The target is a DUF3224 domain-containing protein.

Target sequence: MRASGTFIVADFTPSPVPSPTIETATPVGLATMGKQFEGEVTGRATTLFTAAFDQSTGTGTYVAMESFEGSLHDRSGTFNFAHSATTTGEDRQHELFVIVPGSGTGDLAGITGSGGIAVDPDGTHRIWFDYT

Starting minibinder sequence: SRSEREVRDLEFLVRTYEGGFQLLMQLLGPEPPERGMNTPNARRAREQFRRLREQFERFMRRLREELRRAIERYERSRANGGDDD

This is the structural model for those sequences.
């Protein structure tokens, strides 16, 4: 089953972390943000976002854990999904997108699967879930 | 020293917050150009970029002011030959 939608990101809020005991060339940070979904995916998510990024080259990797509340088609509830990517500029490499098994509630209890995100040329952010 | 640790911690936060935000902007991009693309979707996308940048700039102004004050406290502690532990 596939559900497709669009989203808007809001409320990017950096979070403090303890100074690291291991320092690398790219300090690792943490932030939260909100997402609002429309389409076959409706509802909202809160995102926990961690990243390491080299501003001089535009190269970085992020990992995000999402807490979703809303509906996929007519199935309503909550679940977690995780995603990550590496970029060297305008690309996405080494992508991961997975629904966290066991995280579903309500009509989404037992949800599993994968999905993806993309940006259209007009700047629209798309998301889809491939789920059972 | 306490004031020295405070400066180091705030400098680390500035770097990591800037890095995280810049990566987010890159992942959400490219921002649709103002010239040649004026559809409702493109306008909405540009507004999202504007709102996120404004929110982040306001947040960073406050953080950088806190860092500036921390540096002044550290410099005062050193000028007085003092230990601020």
């Amino acid at each position: 089953m596939r559900a497709s939608g669009t989203f808007i990101v809001a409320d990017f809020t950096p979070s403090p972390v303890p100074s690291p005991t291991i320092e690398t060339a790219t300090p690792v940070g943490l932030a939260t943000m909100g997402k609002q979904f429309e389409g076959e995916v409706t509802g909202r998510a809160t995102t926990l976002f961690t990243a390491a990024f080299d501003q001089s080259t535009g190269t970085g990797t992020y990992v995000a854990m999402e807490s979703f509340e809303g509906s996929l088609h007519d199935r309503s509830g909550t679940f977690n999904f995780a995603h990550s990517a590496t970029t060297t500029g305008e690309d996405r490499q080494h992508e991961l997108f997975v629904i966290v098994p066991g995280s579903g509630t309500g009509d989404l209890a037992g949800i599993t699967g994968s999905g993806g995100i993309a940006v259209d040329p007009d700047g629209t952010h798309r998301i889809w879930f491939d789920y059972t | 020293s306490r004031s020295e640790r405070e400066v180091r911690d705030l400098e680390f936060l500035v770097r990591t917050y800037e890095g995280g935000f810049q990566l987010l902007m890159q992942l959400l991009g490219p921002e649709p150009p103002e010239r040649g693309m004026n559809t409702p979707n493109a306008r909405r996308a540009r507004e999202q970029f504007r709102r996120l940048r404004e929110q982040f700039e306001r947040f960073m102004r406050r953080l950088r002011e806190e860092l500036r004050r921390a540096i002044e406290r550290y410099e005062r502690s050193r000028a007085n030959g003092g230990d601020d532990d």

All structures here, and all verdicts on whether binding rises, falls or holds, are computed rather than measured.

## Step 1: L27A

What happens to binding if we make L27A in the binder's first helix?

Prediction: Very little. Leucine rests against target F49, Y62 and T87, while alanine reaches only Y62, so the extra bulk appears dispensable. The starting design remains the current lead.

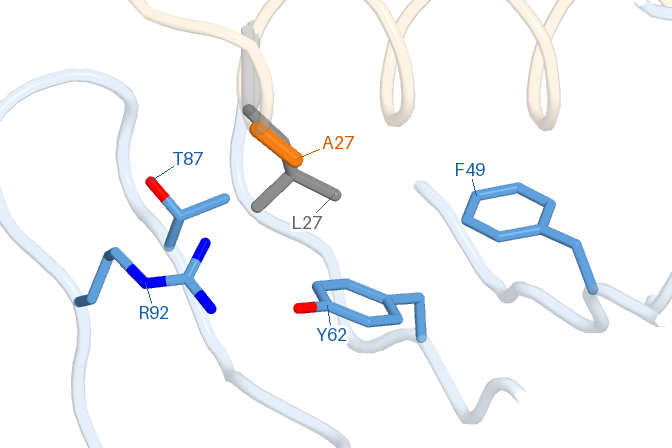
L27A, with the old side chain in gray, the new one in orange, and target F49, Y62, T87 and R92 in blue. Each close-up shows one of several predicted models, with close polar atoms joined by dashes; the text counts only contacts that most of the models share.

## Step 2: F21Y

How does F21Y, also in helix 1, stack up against the current lead?

Prediction: Far behind, so we keep phenylalanine. Either ring meets target F12, but nearby binder residues lose contacts with target P14, P16 and V17. Tyrosine's hydroxyl may be costly to bury in this nonpolar spot.

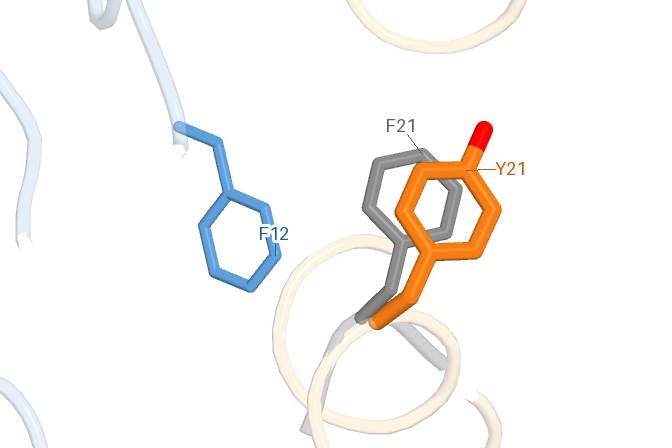
F21Y beside target F12.

## Step 3: G19A

True or false: G19A in helix 1 strengthens binding.

Prediction: True, and G19A joins the current lead. Glycine only grazes target F53 and Q55, whereas alanine settles against that glutamine. Alanine also favors a helix more than flexible glycine does, which may contribute.

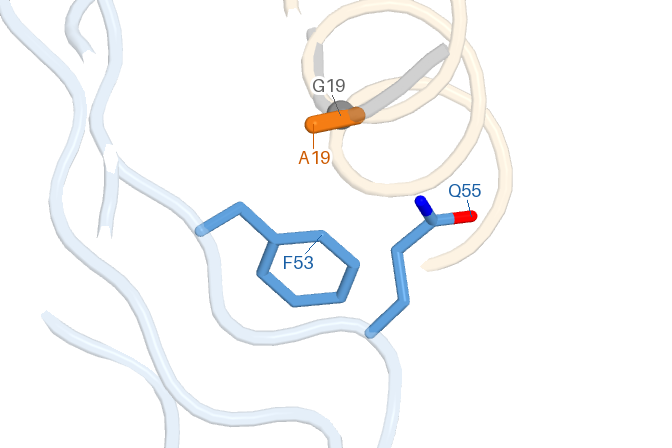
G19A with target F53 and Q55.

## Step 4: P32Y

Is it correct to say that P32Y, in the binder's loop, outperforms the current lead?

Prediction: No, it does far worse, and proline stays. Proline lies against target D122 and G123, while tyrosine finds no lasting partner. Binder Q55 also loses its hydrogen bond to the backbone of target F12, suggesting that the rigid proline helps position more than the loop.

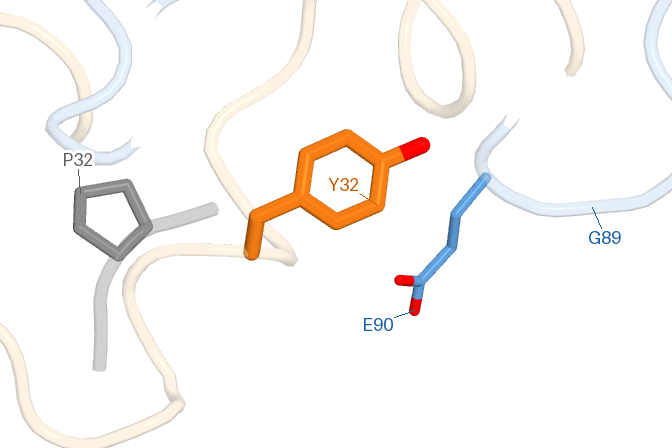
P32Y near target G89 and E90, with the old binder overlaid on the new pose.

## Step 5: E11Q+Q48M+E57R

What is the binding outcome of E11Q+Q48M+E57R?

Prediction: An improvement, and all three carry forward. In helix 2, binder Q48 touches target I8 and hydrogen-bonds to the backbone of V9. Methionine gives up that bond but fits against target I8, V9 and H125, a patch that plausibly suits a flexible nonpolar chain. Binder positions 11 and 57 make no steady contact before or after, but their substitutions make the net charge more positive, so we cannot credit methionine alone.

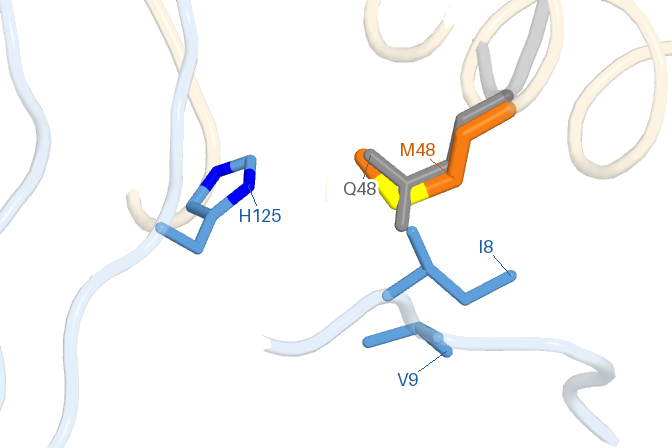
Q48M with target I8, V9 and H125.

## Step 6: T16L+Y17S+M37G

Is binding preserved with T16L+Y17S+M37G?

Prediction: Yes, essentially, and the current lead stands. In helix 1, leucine covers target P27, V28 and G29 as threonine does, while serine keeps target P14 but gives up S15 and P16. In the loop, glycine loses methionine's contacts with target P121 and D122. The substitutions could each be neutral, or their effects could cancel.

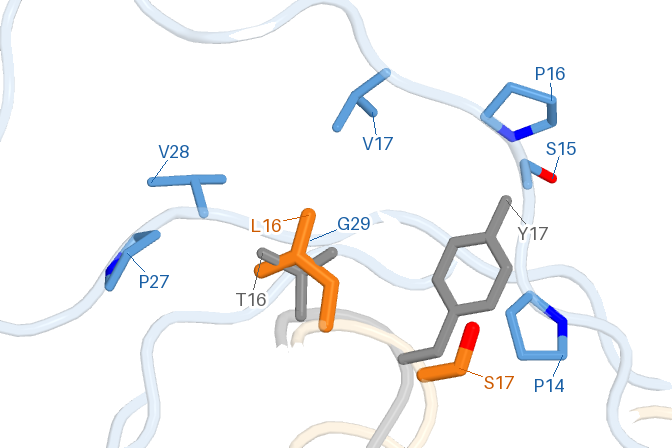
T16L+Y17S with target P14 to V17 and P27 to G29.

## Step 7: E18T+Q26H+P32R

What happens if we go with E18T+Q26H+P32R?

Prediction: Binding weakens, and none is kept. In helix 1, histidine retains glutamine's hydrogen bond to the backbone of target G89 but loses those to G58 and T87, and threonine loses a faint contact with target Q55. In the loop, arginine abandons target D122 and G123. Step 4 makes the loss of proline a suspect, though this combination cannot isolate it.

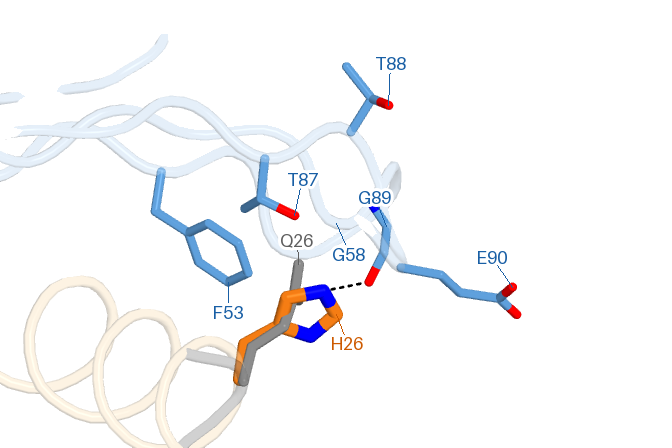
Q26H with target F53, G58 and T87 to E90.

## Step 8: A19Q

How does A19Q compare with the current lead?

Prediction: Roughly level, so alanine stays. Glutamine swaps alanine's contact with target Q55 for glancing approaches to target P27, F53 and Q55. Both residues suit a helix better than glycine, which fits the idea that helix stability matters here.

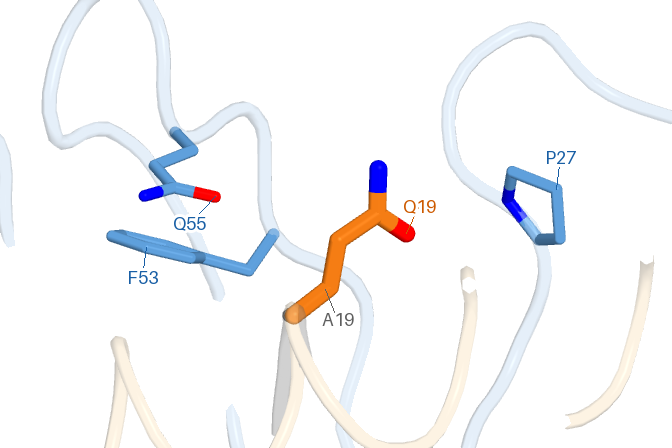
A19Q with target P27, F53 and Q55.

## Step 9: F12D

True or false: F12D in the binder's first helix strengthens binding.

Prediction: False; binding is essentially unchanged, and we keep phenylalanine. Its ring lies on target V17, P20 and P27, whereas aspartate holds on to nothing. The contacts do not explain why this loss costs so little.

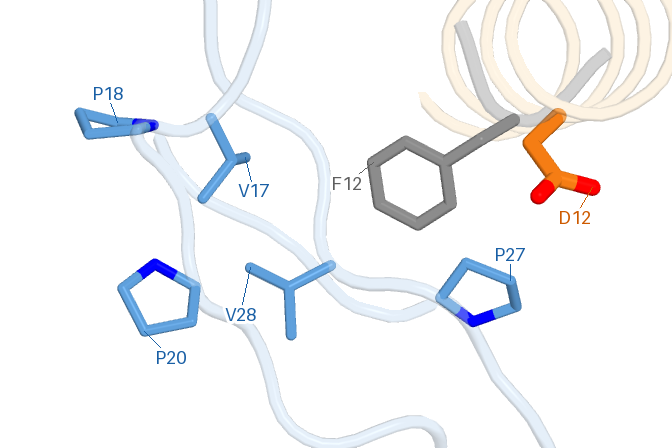
F12D with target V17, P18, P20, P27 and V28.

## Step 10: Y17S

Is it correct to say that Y17S alone outperforms the current lead?

Prediction: Yes, and it becomes the current lead. Tyrosine spans target P14, S15 and P16, while serine touches only P14. Binder D9 gains a hydrogen bond to the backbone of target S19, so a smaller residue may let this target loop settle. In hindsight, the other substitutions in step 6 may have masked the benefit.

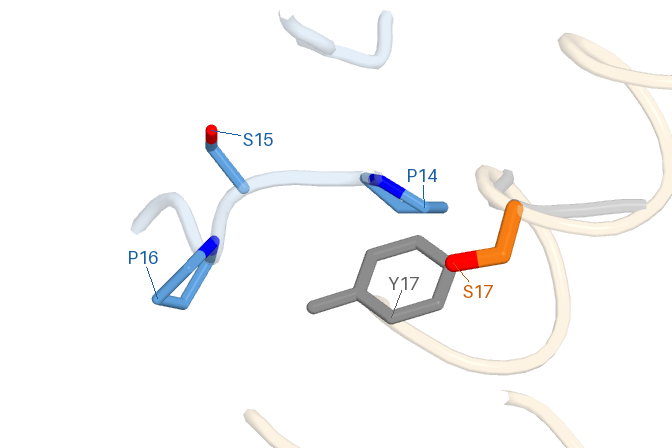
Y17S with target P14, S15 and P16.

## Step 11: Q26S

What does Q26S do to binding?

Prediction: No meaningful shift, so glutamine remains. It leans on target F53 and hydrogen-bonds to T87 and the backbones of G58 and G89. Serine keeps only the G89 bond, while binder Q22 gains one to target Q55, perhaps compensating.

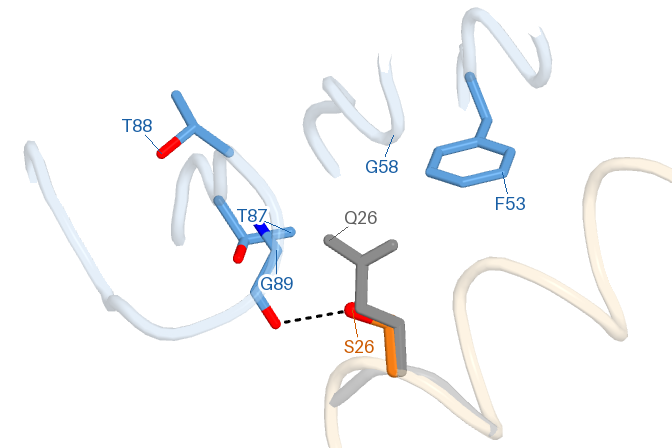
Q26S with target F53, G58 and T87 to G89.

## Step 12: L23F

Does binding hold up with L23F in helix 1?

Prediction: Yes, at about the same level, and leucine stays. Leucine touches target F49 and F53; phenylalanine leaves F49 and spreads over A51, F53, G60, T61, Y62 and T87. Binder Q26 loses its hydrogen bond to target T87, which may offset the wider coverage.

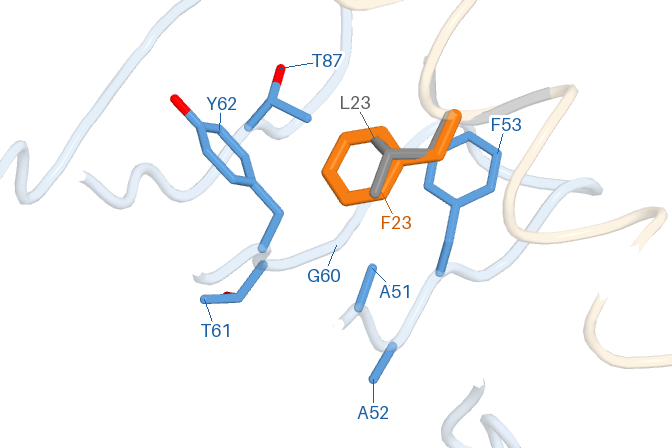
L23F with target A51 to F53, G60 to Y62, and T87.

## Step 13: D9Q

What happens to binding with D9Q, early in helix 1?

Prediction: Nothing much, so we keep aspartate. It hydrogen-bonds to both the side chain and backbone of target S19. Glutamine retains the side-chain bond, suggesting that neither the charge nor the backbone bond is essential.

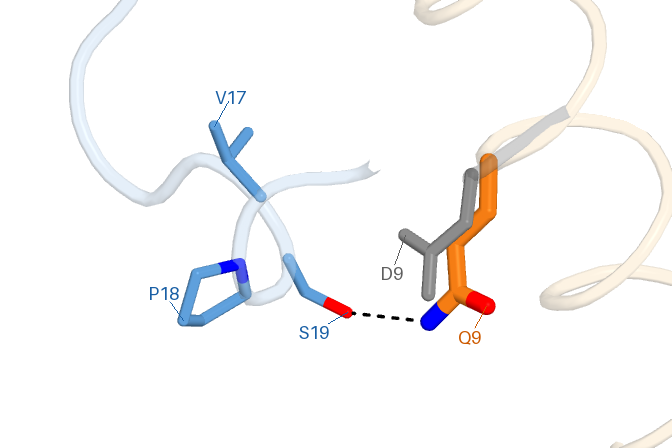
D9Q with target V17, P18 and S19.

## Step 14: L27F

Where does L27F stand against the current lead?

Prediction: About even, and it is set aside. The ring keeps target Y62 and trades F49 for A85, T86, T87 and R92. With alanine also neutral in step 1, this position seems tolerant of size.

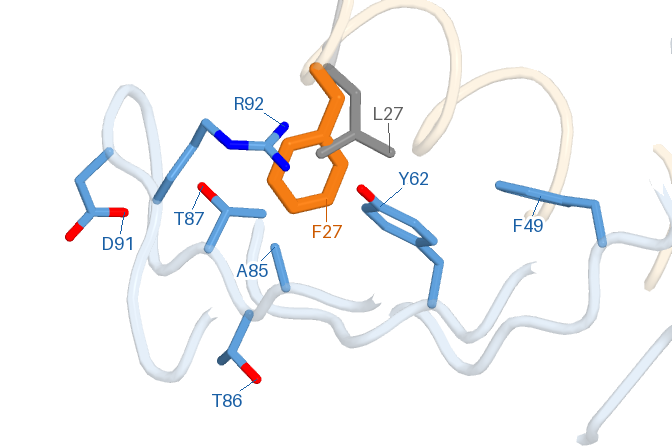
L27F with target F49, Y62, A85 to T87, and R92.

## Step 15: Q22M

True or false: Q22M in helix 1 tightens binding.

Prediction: False; it stays about the same, and the current lead holds. Both side chains lie against target F53 and Q55, so their similar length may matter more than their polarity.

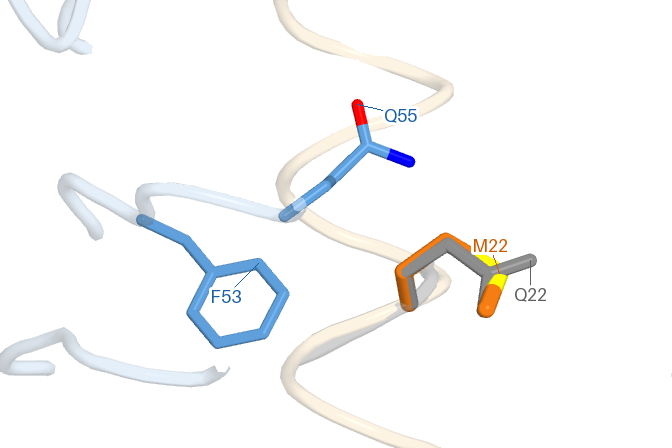
Q22M with target F53 and Q55.

## Step 16: A45T

Is it fair to say that A45T in helix 2 beats the current lead?

Prediction: No, they are on par, and alanine stays. Threonine keeps the contact with target G123 and adds a hydrogen bond to its backbone. However, binder P32 slips off that glycine and binder L28 off target V9, possibly cancelling the gain.

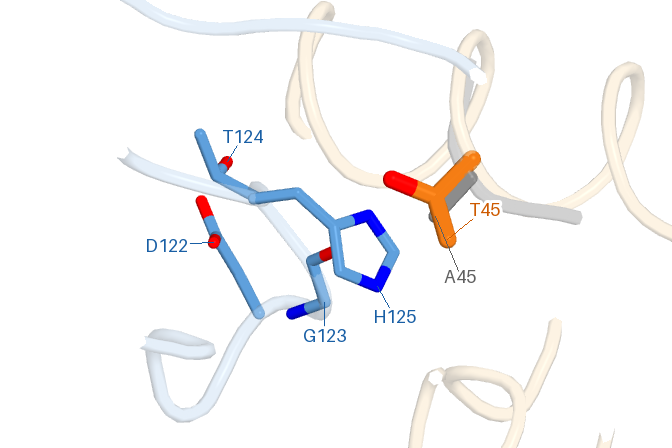
A45T with target D122 to H125.

## Step 17: F56Y

What is the outcome of F56Y in helix 2?

Prediction: No real change, so phenylalanine remains. It sits against target F12, which tyrosine merely brushes. The same substitution is far more damaging at binder position 21, suggesting that position 56 has more room to adjust.

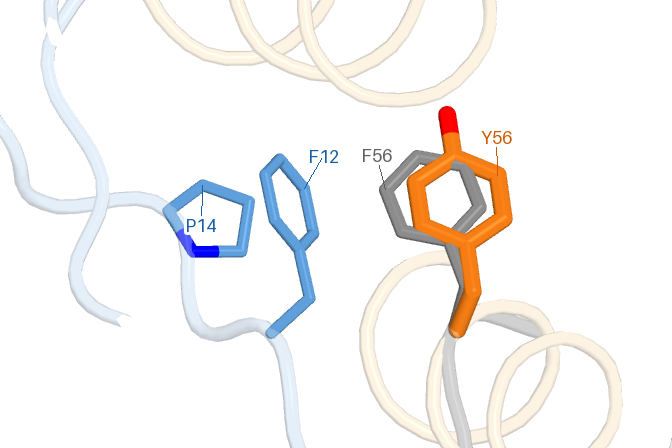
F56Y with target F12 and P14.

## Step 18: D9N+T16V+L23M

Is binding preserved with D9N+T16V+L23M, all in helix 1?

Prediction: Yes, but without a gain, so none carries forward. Asparagine keeps the hydrogen bonds to target S19, and valine keeps threonine's contacts with target P27 to G29, as their similar shapes would suggest. Methionine holds target F53 and exchanges F49 for G60, T61 and Y62.

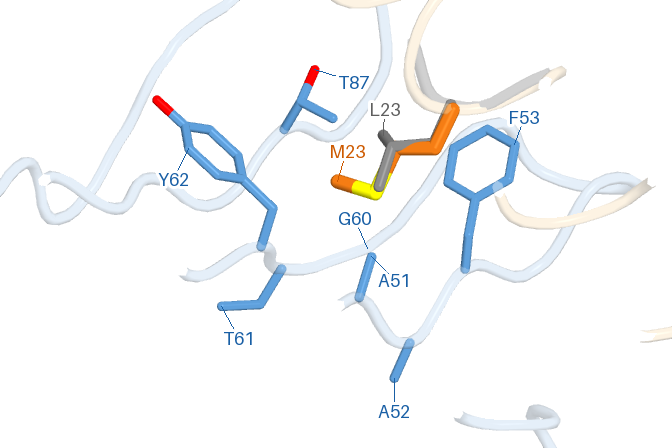
L23M with target A51 to F53, G60 to Y62, and T87.

## Step 19: L52Y

What happens if we put L52Y into helix 2?

Prediction: Binding gets weaker, so we keep leucine. Leucine touches target V9 and D11; tyrosine stays on V9 and hydrogen-bonds to its backbone but leaves D11. Binder M48 also loses target V9 and H125, and binder R44 loses target I8. The larger ring probably disturbs its neighbors more than the new bond repays.

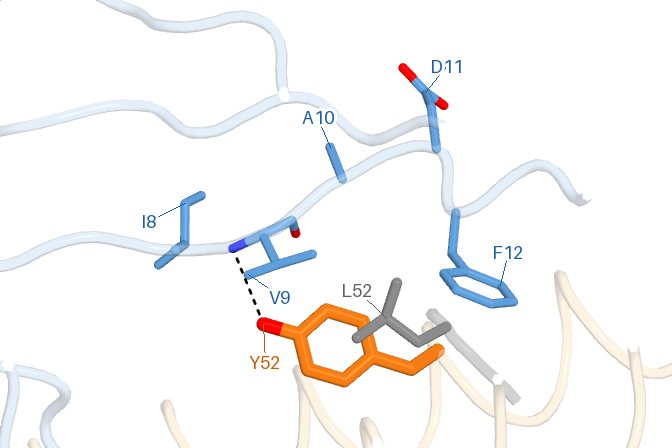
L52Y with target I8 to F12.

## What does this target want from a binder?

The best design is the one from step 10, carrying E11Q+Y17S+G19A+Q48M+E57R. It is predicted to bind far better than the start, with a confidently modelled interface.

Final sequence: SRSEREVRDLQFLVRTSEAGFQLLMQLLGPEPPERGMNTPNARRAREMFRRLREQFRRFMRRLREELRRAIERYERSRANGGDDD

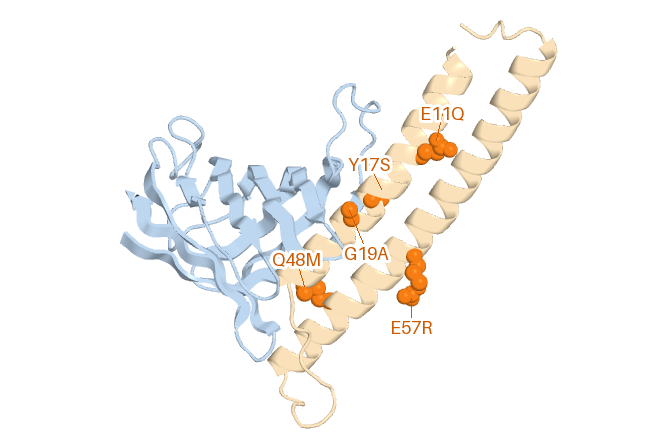
The final complex, with the target in pale blue, the binder in pale orange, and side chains that differ from the start as orange spheres.

The predictions most clearly favor keeping binder F21 against target F12, and binder P32 against target D122 and G123. Along the target strand from I8 to D11, they favor nonpolar, nonaromatic side chains: leucine at binder position 52 and methionine at 48, the latter tested only alongside E11Q+E57R. In helix 1, they prefer a small serine at 17, facing target P14, and a helix-forming residue such as alanine or glutamine at 19.

Binder positions 9, 12, 22, 23, 27, 45 and 56 touch the target but tolerate the substitutions tried, as does 16 within combinations, and 26 accepts serine. Binder L24, L28 and Q55 also sit in the modelled interface, but their importance is untested.

The predictions argue against tyrosine at binder positions 21 and 52, glycine at 19, and replacing the loop proline. Wider contact or an added hydrogen bond does not by itself improve predicted binding, particularly when neighboring residues lose their own contacts.